Designing a nanobody against a RelE/StbE family toxin

The target was a bacterial addiction module toxin of the RelE/StbE family. Its binding site combined a strand running from lysine 3 to leucine 7, neighboring strand residues, and an adjacent helical surface.

Target sequence: MLKPIHLRLFEKEVVKAKKRGKDIEKLKEVMKLLTLDGPLPPKNRNHKLKGDYVGYWECHIEPDWLLVYKKTETEIIFARTGSHSDLF

Starting nanobody: QVQLVESGGGLVQAGDSLRLSCAASGRSSSDYSMGWFRQALGKEREFVAVIAFSGLFSYYTDSVKGRFTISRDNAKNTVYLQMNSLKPEDTAVYYCARITDDYFPARFDASEYAYWGQGTQVTVSS

Backbone model:
């Protein structure tokens, strides 16, 4: 079980997503799976990021709702969440 | 300067409930994660629970999971710890704390917290 870490920018972006009407329980479900270091279902389209985000992963909570994270052997760092245009 | 004041401790019997409160003053604590730690006699201070500043995420040490609930009311600048089904091993001084730096990743170690309350004693008799 990985130690969950929330960056401050991630927390602010969660508040923004909630204000926009997003269902935060969907996000929590994916975060729980990642914290348990289990595989994500194919629908989350989990993949590595490149360029400036090398070392980070991205998955989809919804088609245009992304979660950016990084794993170490002991920790999972939740770095960003939001729409593709807001993040990239 | 941030000051944290715990209240709600006391002597109760096993199976009872208590609700601890942590009132914050000074700089707003609504922008910071807040936690509860406890220290039993002769032991080191241990993590109990933490709540993110959004109020949307909380984490608990395993021994209290399902029995304790952390919550916050940002309008009152207050964090709560609802402790149900109390056991003698829950006996400790309970401390409220606020994280040192919102940029640091870890929130479960006491070293991550800069501001501490005075503590409130919780004693659970069998």
């Amino acid at each position: 079980m990985l130690k969950p870490i929330h960056l401050r920018l991630f927390e602010k972006e969660v508040v923004k997503a909630k204000k926009r009407g997003k269902d935060i329980e969907k996000l929590k479900e994916v975060m729980k799976l990642l914290t348990l270091d289990g595989p994500l279902p194919p629908k989350n389209r989990n993949h590595k990021l490149k360029g400036d985000y090398v070392g980070y992963w991205e998955c989809h909570i919804e088609p245009d709702w992304l979660l950016v994270y990084k794993k170490t052997e002991t920790e999972i760092i939740f770095a960003r969440t939001g729409s593709h245009s807001d993040l990239f | 300067q941030v000051q944290l004041v715990e209240s709600g401790g006391g002597l109760v019997q096993a199976g009872d409930s208590l609700r601890l409160s942590c009132a914050a003053s000074g700089r707003s604590s609504s922008d910071y994660s807040m936690g509860w730690f406890r220290q039993a006699l002769g032991k080191e201070r241990e993590f109990v629970a933490v709540i993110a500043f959004s109020g949307l995420f909380s984490y608990y040490t395993d021994s209290v999971k399902g029995r304790f609930t952390i919550s916050r009311d940002n309008a009152k600048n207050t964090v709560y710890l609802q402790m149900n089904s109390l056991k003698p091993e829950d006996t400790a001084v309970y401390y409220c704390a606020r994280i040192t730096d919102d940029y640091f990743p870890a929130r479960f170690d006491a070293s991550e917290y800069a501001y501490w309350g005075q503590g409130t004693q919780v004693t659970v008799s069998s």

Residues are numbered sequentially along each chain, without an antibody numbering scheme. No experiments were used, so all structures and binding effects here are computed predictions.

Initially, the binder's CDR2 loop lay against the helices, CDR1 reached target R8, and CDR3 met the strand. Each variant was compared with its parent, the best design up to that point.

1. Put simply, changing S to A at position 54 and F to L at position 57 made the binder stick much less tightly in the prediction. Binder S54 had hydrogen-bonded to target E11, while binder F57 rested among target H6, F10, E11, V14, K28 and M31. The variant could not be placed reliably, and either the missing hydroxyl or the missing ring could have been responsible.

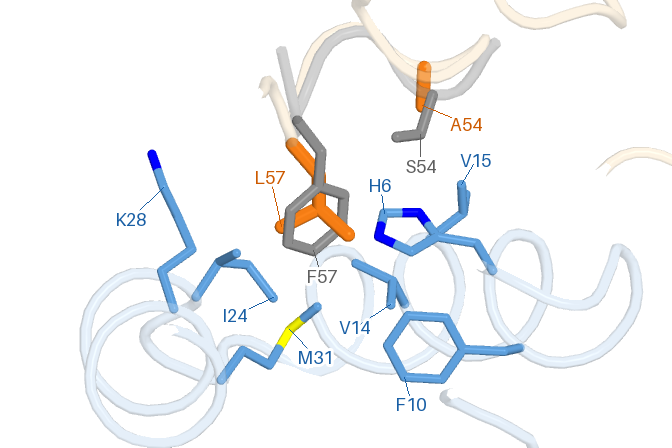
Changes S54A and F57L near target H6, F10, V14 and M31, with old side chains gray, new ones orange and target residues blue. In every panel, a dashed line is a polar contact in that particular model; the discussion ignores those that don't recur across predictions.

2. The variant with L to D at position 56 seemed, in the model, to bind less strongly than the parent. The leucine had lain against target K18, with its backbone hydrogen-bonded to target K28. Aspartate gave no dependable binding geometry despite these nearby positive charges, suggesting that nonpolar contact mattered more here.

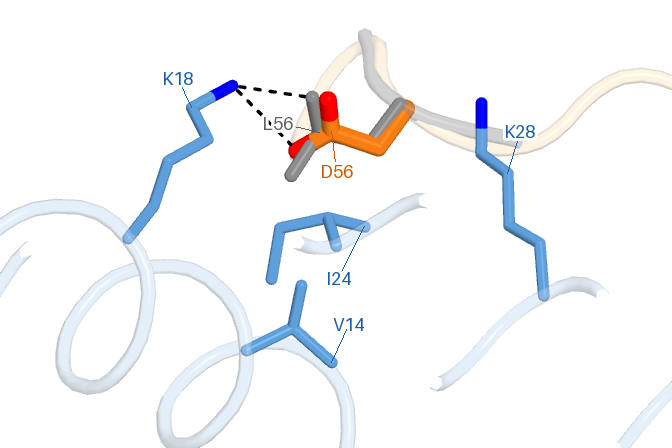
Change L56D near target V14, K18, I24 and K28.

3. As for Y to E at position 103 with A to L at position 106, the binder ended up with much better predicted binding. Tyrosine had only grazed target L7, whereas glutamate formed a backbone-to-backbone hydrogen bond with target R8. Leucine reached target H6, where alanine had made no lasting contact, and binder P105 also gained contact with R8. The two changes shared the credit, and both were carried forward.

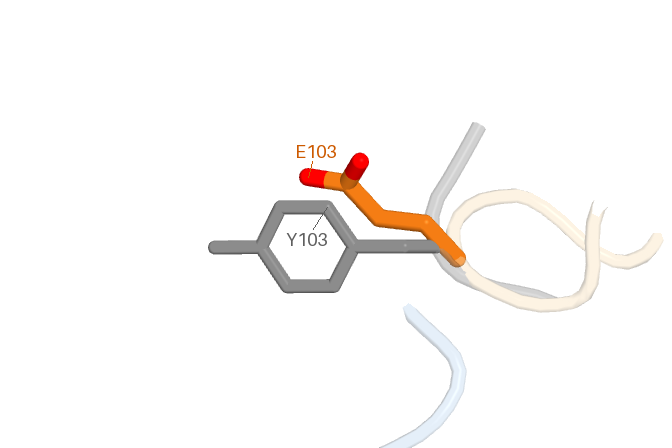
Change Y103E, with no target residue close enough to draw.

4. Relative to the new parent, E to W at position 103 was predicted to disfavor complex formation. The backbone bond to target R8 gave way to glancing contacts with target H6, L7 and R8. Like the original tyrosine, a bulky aromatic residue apparently suited this stretch of loop poorly.

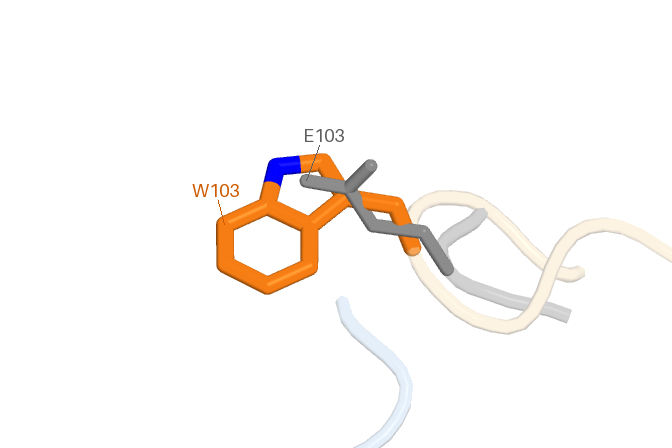
Change E103W, with no target residue in drawing range.

5. In short, D to G at position 31 with S to N at position 54 loosened the modelled binding. Glycine kept the backbone bond to target R8. Asparagine bonded to the backbone of target E11, serine's former partner, and touched target V15, but binder F57 lost its contact with E11. The cost could not be assigned to either change.

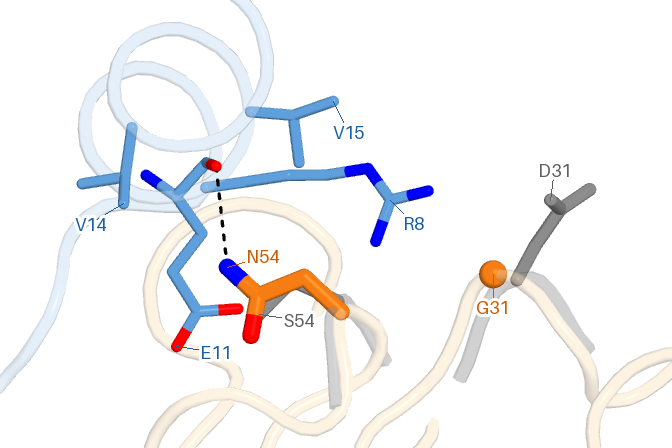
Changes D31G and S54N near target R8, E11, V14 and V15.

6. It seemed that the variant with F to L at position 53 and F to G at position 57 bound far less strongly in the prediction. Binder F53 had covered target R8, E11 and K12, and glycine left nothing to fill the space of F57. No reliable complex emerged, plausibly because so much nonpolar surface was removed.

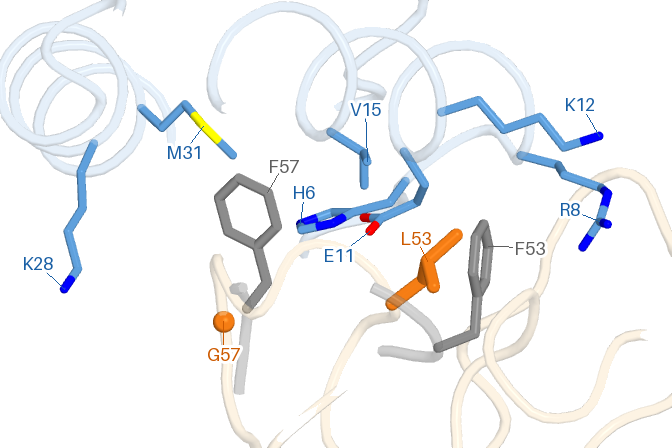
Changes F53L and F57G near target H6, R8, E11, K12 and M31.

7. With F to Y at position 57 and D to M at position 109, computed binding ended up far worse. Binder D109 had only brushed target K3, and the variant's placement was uncertain. A hydroxyl may have been unwelcome near target F10, V14 and M31, although the methionine could also have contributed.

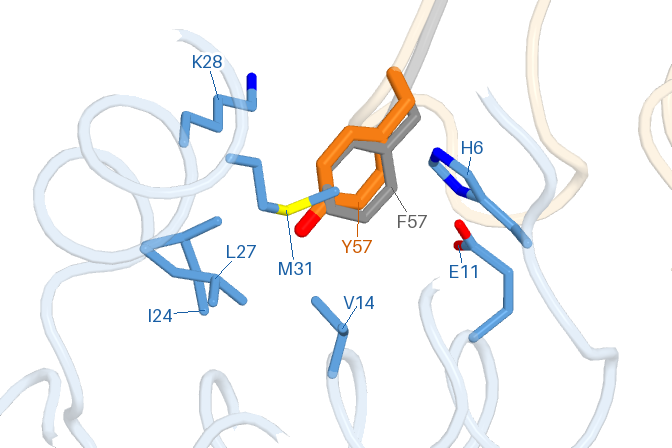
Change F57Y near target H6, V14, L27, K28 and M31.

8. Compared with the parent, A to K at position 52 was predicted to strongly disfavor the complex. Alanine had made only slight contact with target E11. Lysine offered that residue an opposite charge but yielded no trustworthy arrangement, perhaps for lack of room.

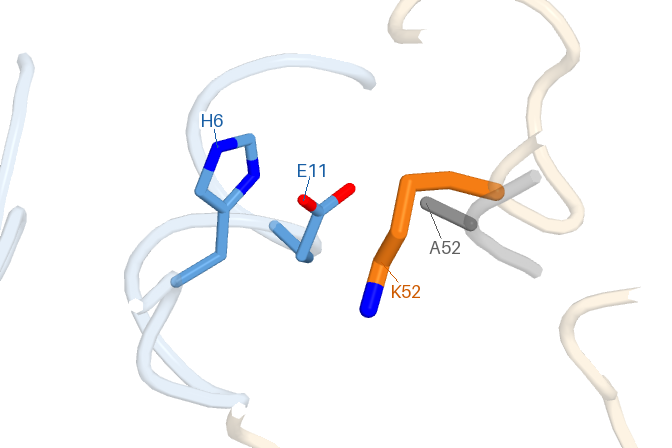
Change A52K near target H6 and E11.

9. Put simply, F to L at position 53 with F to I at position 57 made the modelled binder stick less tightly. Leucine touched target E11 but not R8 or K12, while isoleucine kept the phenylalanine's contacts except E11. Binder L56 gained target I24 but lost its bond to target K28. Variant 6 had the same change at position 53 and fared worse, suggesting that a nonpolar side chain at 57 was more useful than none.

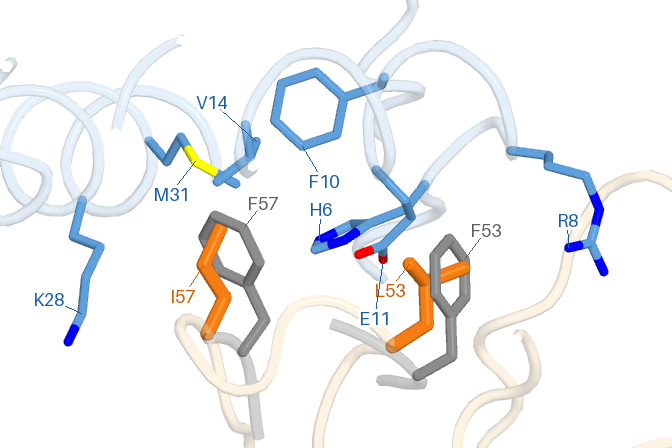
Changes F53L and F57I near target H6, R8, F10, E11, V14 and M31.

10. The variant with P to G at position 105 and F to T at position 108 appeared to bind more strongly in the prediction. Proline had rested against target L7 and R8, whereas binder G105 and L106 now both formed backbone bonds with target H6. Glycine has the amide hydrogen that proline lacks, which may have helped the loop pair with the strand. Threonine only skimmed target K3 and P4, where phenylalanine had sat closely. Elsewhere, binder Y32 replaced F53 against target R8, F53 reached target V15, and binder S54 and F57 let go of target E11. Both changes were kept, their separate effects unknown.

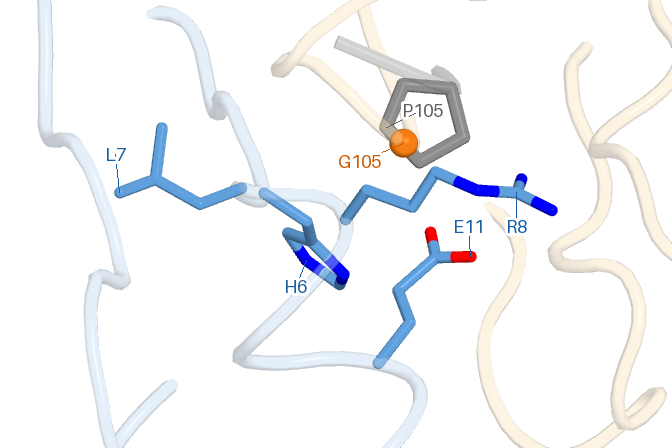
Change P105G near target H6, L7, R8 and E11.

11. As for D to N at position 102 with L to A at position 106, predicted binding ended up much worse. The binder shifted, and position 106 exchanged its backbone bond and side-chain contact at target H6 for equivalents at target P4. Asparagine touched target R8 more fully than aspartate had, but binder Y32 and E103 lost their hold on R8. Leucine may have helped keep the loop aligned, though it was not tested alone.

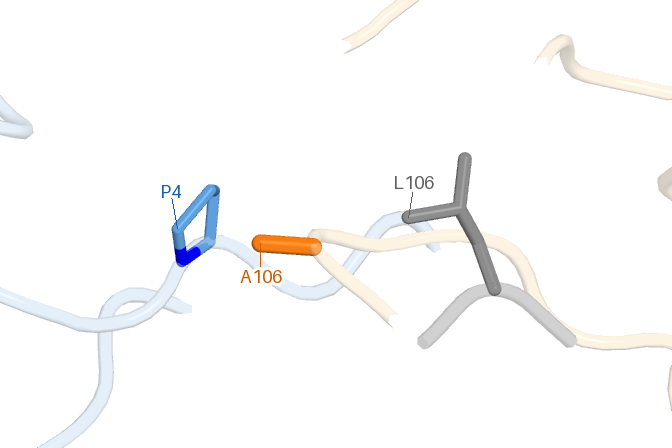
Change L106A near target P4, with the old binder laid onto the new pose.

12. Relative to the parent, E to N at position 103 greatly disfavored the computed complex. Asparagine made no lasting target contact, so the backbone bond to target R8 vanished, and binder Y59 lost its hydrogen bond and contact with target H6. New contacts, including binder F104 with R8, did not compensate. The glutamate side chain probably helped position the backbone.

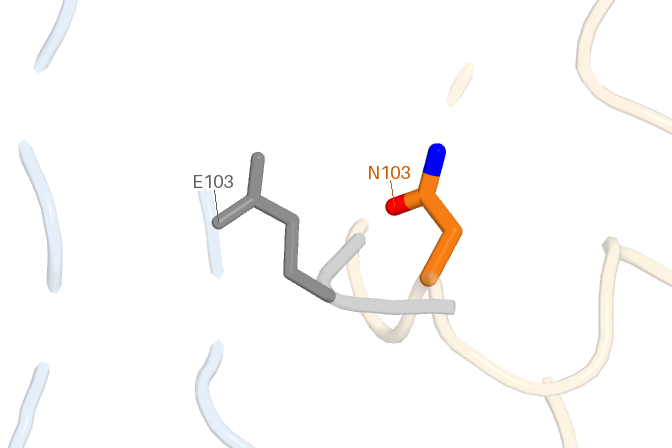
Change E103N, with the old binder laid onto the new pose and no target residue close enough to draw.

13. In brief, G to Y at position 105 with R to L at position 107 was predicted to loosen binding greatly. Tyrosine kept the backbone bond to target H6, but binder L106 lost its own. Arginine had lain against target I5 and formed a salt bridge with target E75, and leucine did neither. Crowding at 105 and lost charge pairing at 107 were both plausible causes.

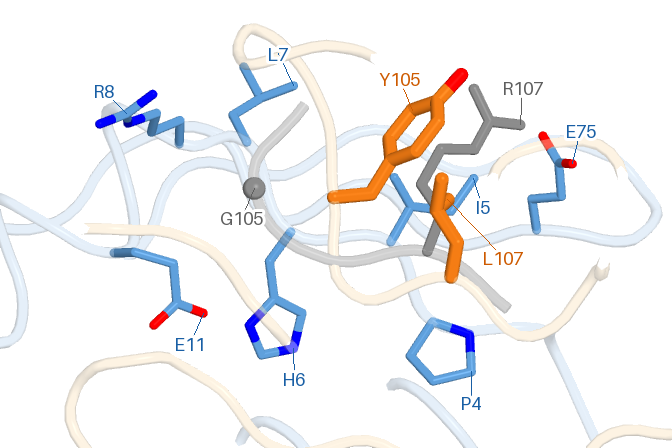
Changes G105Y and R107L near target I5, H6, L7 and E75.

14. The variant with E to G at position 103 seemed to bind far less strongly in the model. Glycine could in principle make the same backbone bond to target R8, yet no dependable complex was found. This again suggested that glutamate supported the loop's shape or placement.

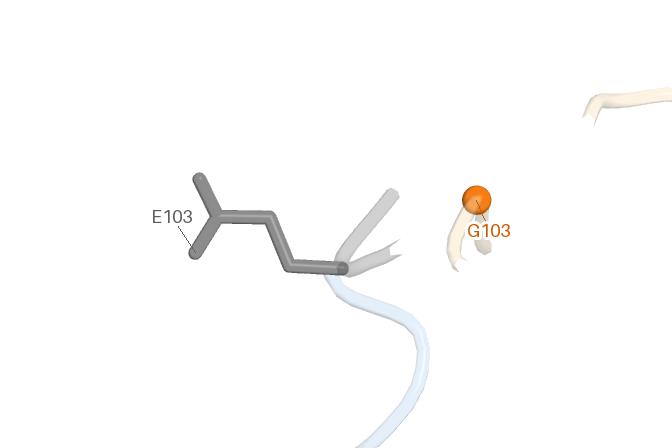
Change E103G, with the variant laid onto the earlier design's pose and no target residue in drawing range.

15. With A to R at position 52, the binder ended up with far worse predicted binding. Arginine formed a salt bridge with target E11, which alanine had only grazed, and bonded to the backbone of target H6. However, binder Y32 and E103 lost target R8, and binder F53 lost target V15. As with lysine, a long charged side chain apparently disrupted the surrounding fit.

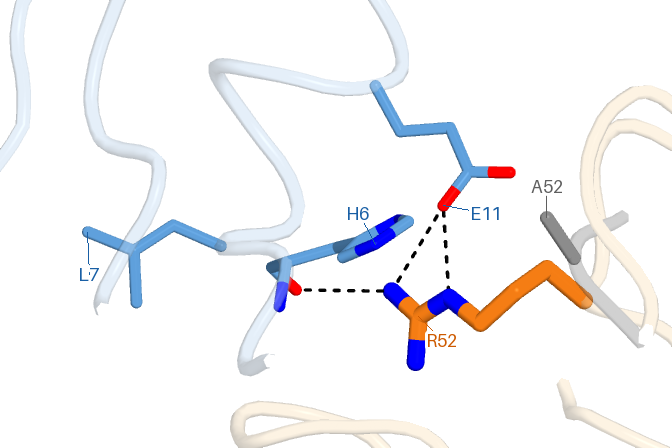
Change A52R near target H6, L7 and E11.

16. Compared with the parent, F to I at position 104 was predicted to favor complex formation. Isoleucine kept contact with target I5 but gave up target L7, and a salt bridge between binder D109 and target K3 disappeared. These contacts did not explain the gain, although branched residues often suit extended strands. The change was carried forward.

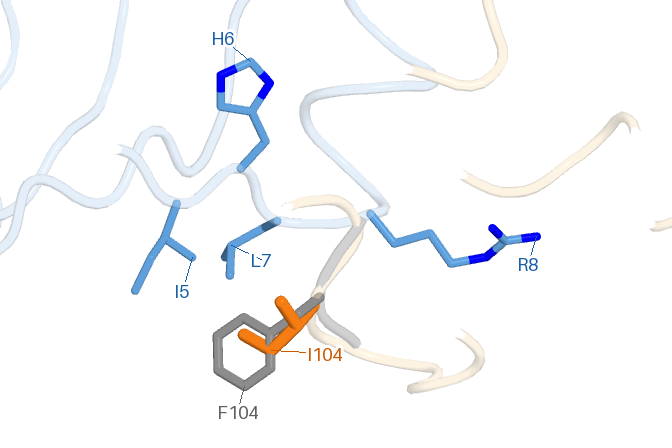
Change F104I near target I5, H6, L7 and R8.

17. Put simply, F to K at position 57 made the binder stick far less tightly in the prediction. The ring had nestled among target H6, F10, V14, K28 and M31, and lysine left the binder without a reliable placement. A positive charge probably suited this largely nonpolar pocket poorly, especially beside K28.

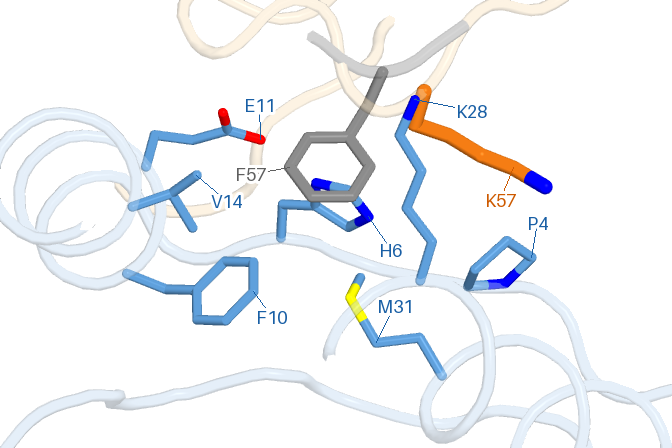
Change F57K near target H6, F10, V14, K28 and M31.

18. It seemed that the variant with F to S at position 57 and R to S at position 107 bound less strongly in the model. Serine 57 left the pocket and only brushed target H6. Serine 107 skimmed target P4, abandoning target I5 and E75, while binder D109 regained its salt bridge with target K3. The contacts did not explain why this cost less than several other replacements of F57.

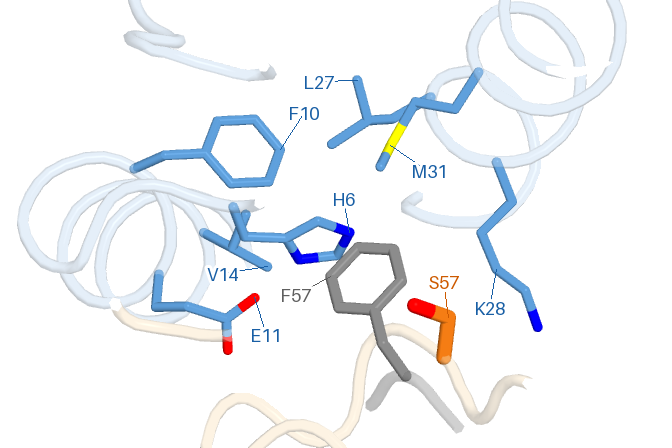
Change F57S near target H6, F10, V14, K28 and M31.

The best design was variant 16, which had a confidently modelled interface and far better predicted binding than the start. All its changes lay in CDR3: Y to E at 103, F to I at 104, P to G at 105, A to L at 106 and F to T at 108.

Final nanobody: QVQLVESGGGLVQAGDSLRLSCAASGRSSSDYSMGWFRQALGKEREFVAVIAFSGLFSYYTDSVKGRFTISRDNAKNTVYLQMNSLKPEDTAVYYCARITDDEIGLRTDASEYAYWGQGTQVTVSS

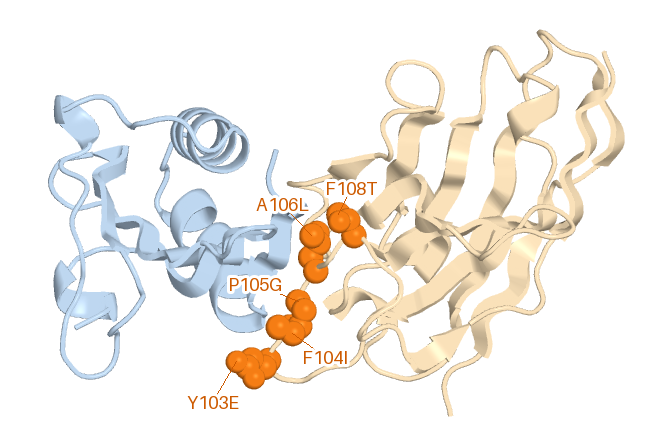
The final complex, with the target pale blue, the binder pale orange and the side chains that differ from the start as orange spheres.

Overall, the predictions favored a binder that paired its backbone with the target's strand and filled the neighboring pocket. Along the strand, they favored glutamate at binder position 103, bonding through its backbone to target R8, and isoleucine at 104 against target I5. Glycine at 105 and leucine at 106 held target H6, and arginine at 107 paired with target E75, although these were only tested alongside other changes. Binder Y32 and Y59 added aromatic contacts with target R8 and H6, respectively.

On the helices, the predictions favored phenylalanine at binder position 57 among target F10, V14 and M31, supported by nonpolar F53 and L56, with a small residue at 52. They disfavored replacing E103 or F57, and placing charges at 52 or 56, even where an opposite charge lay nearby on the target.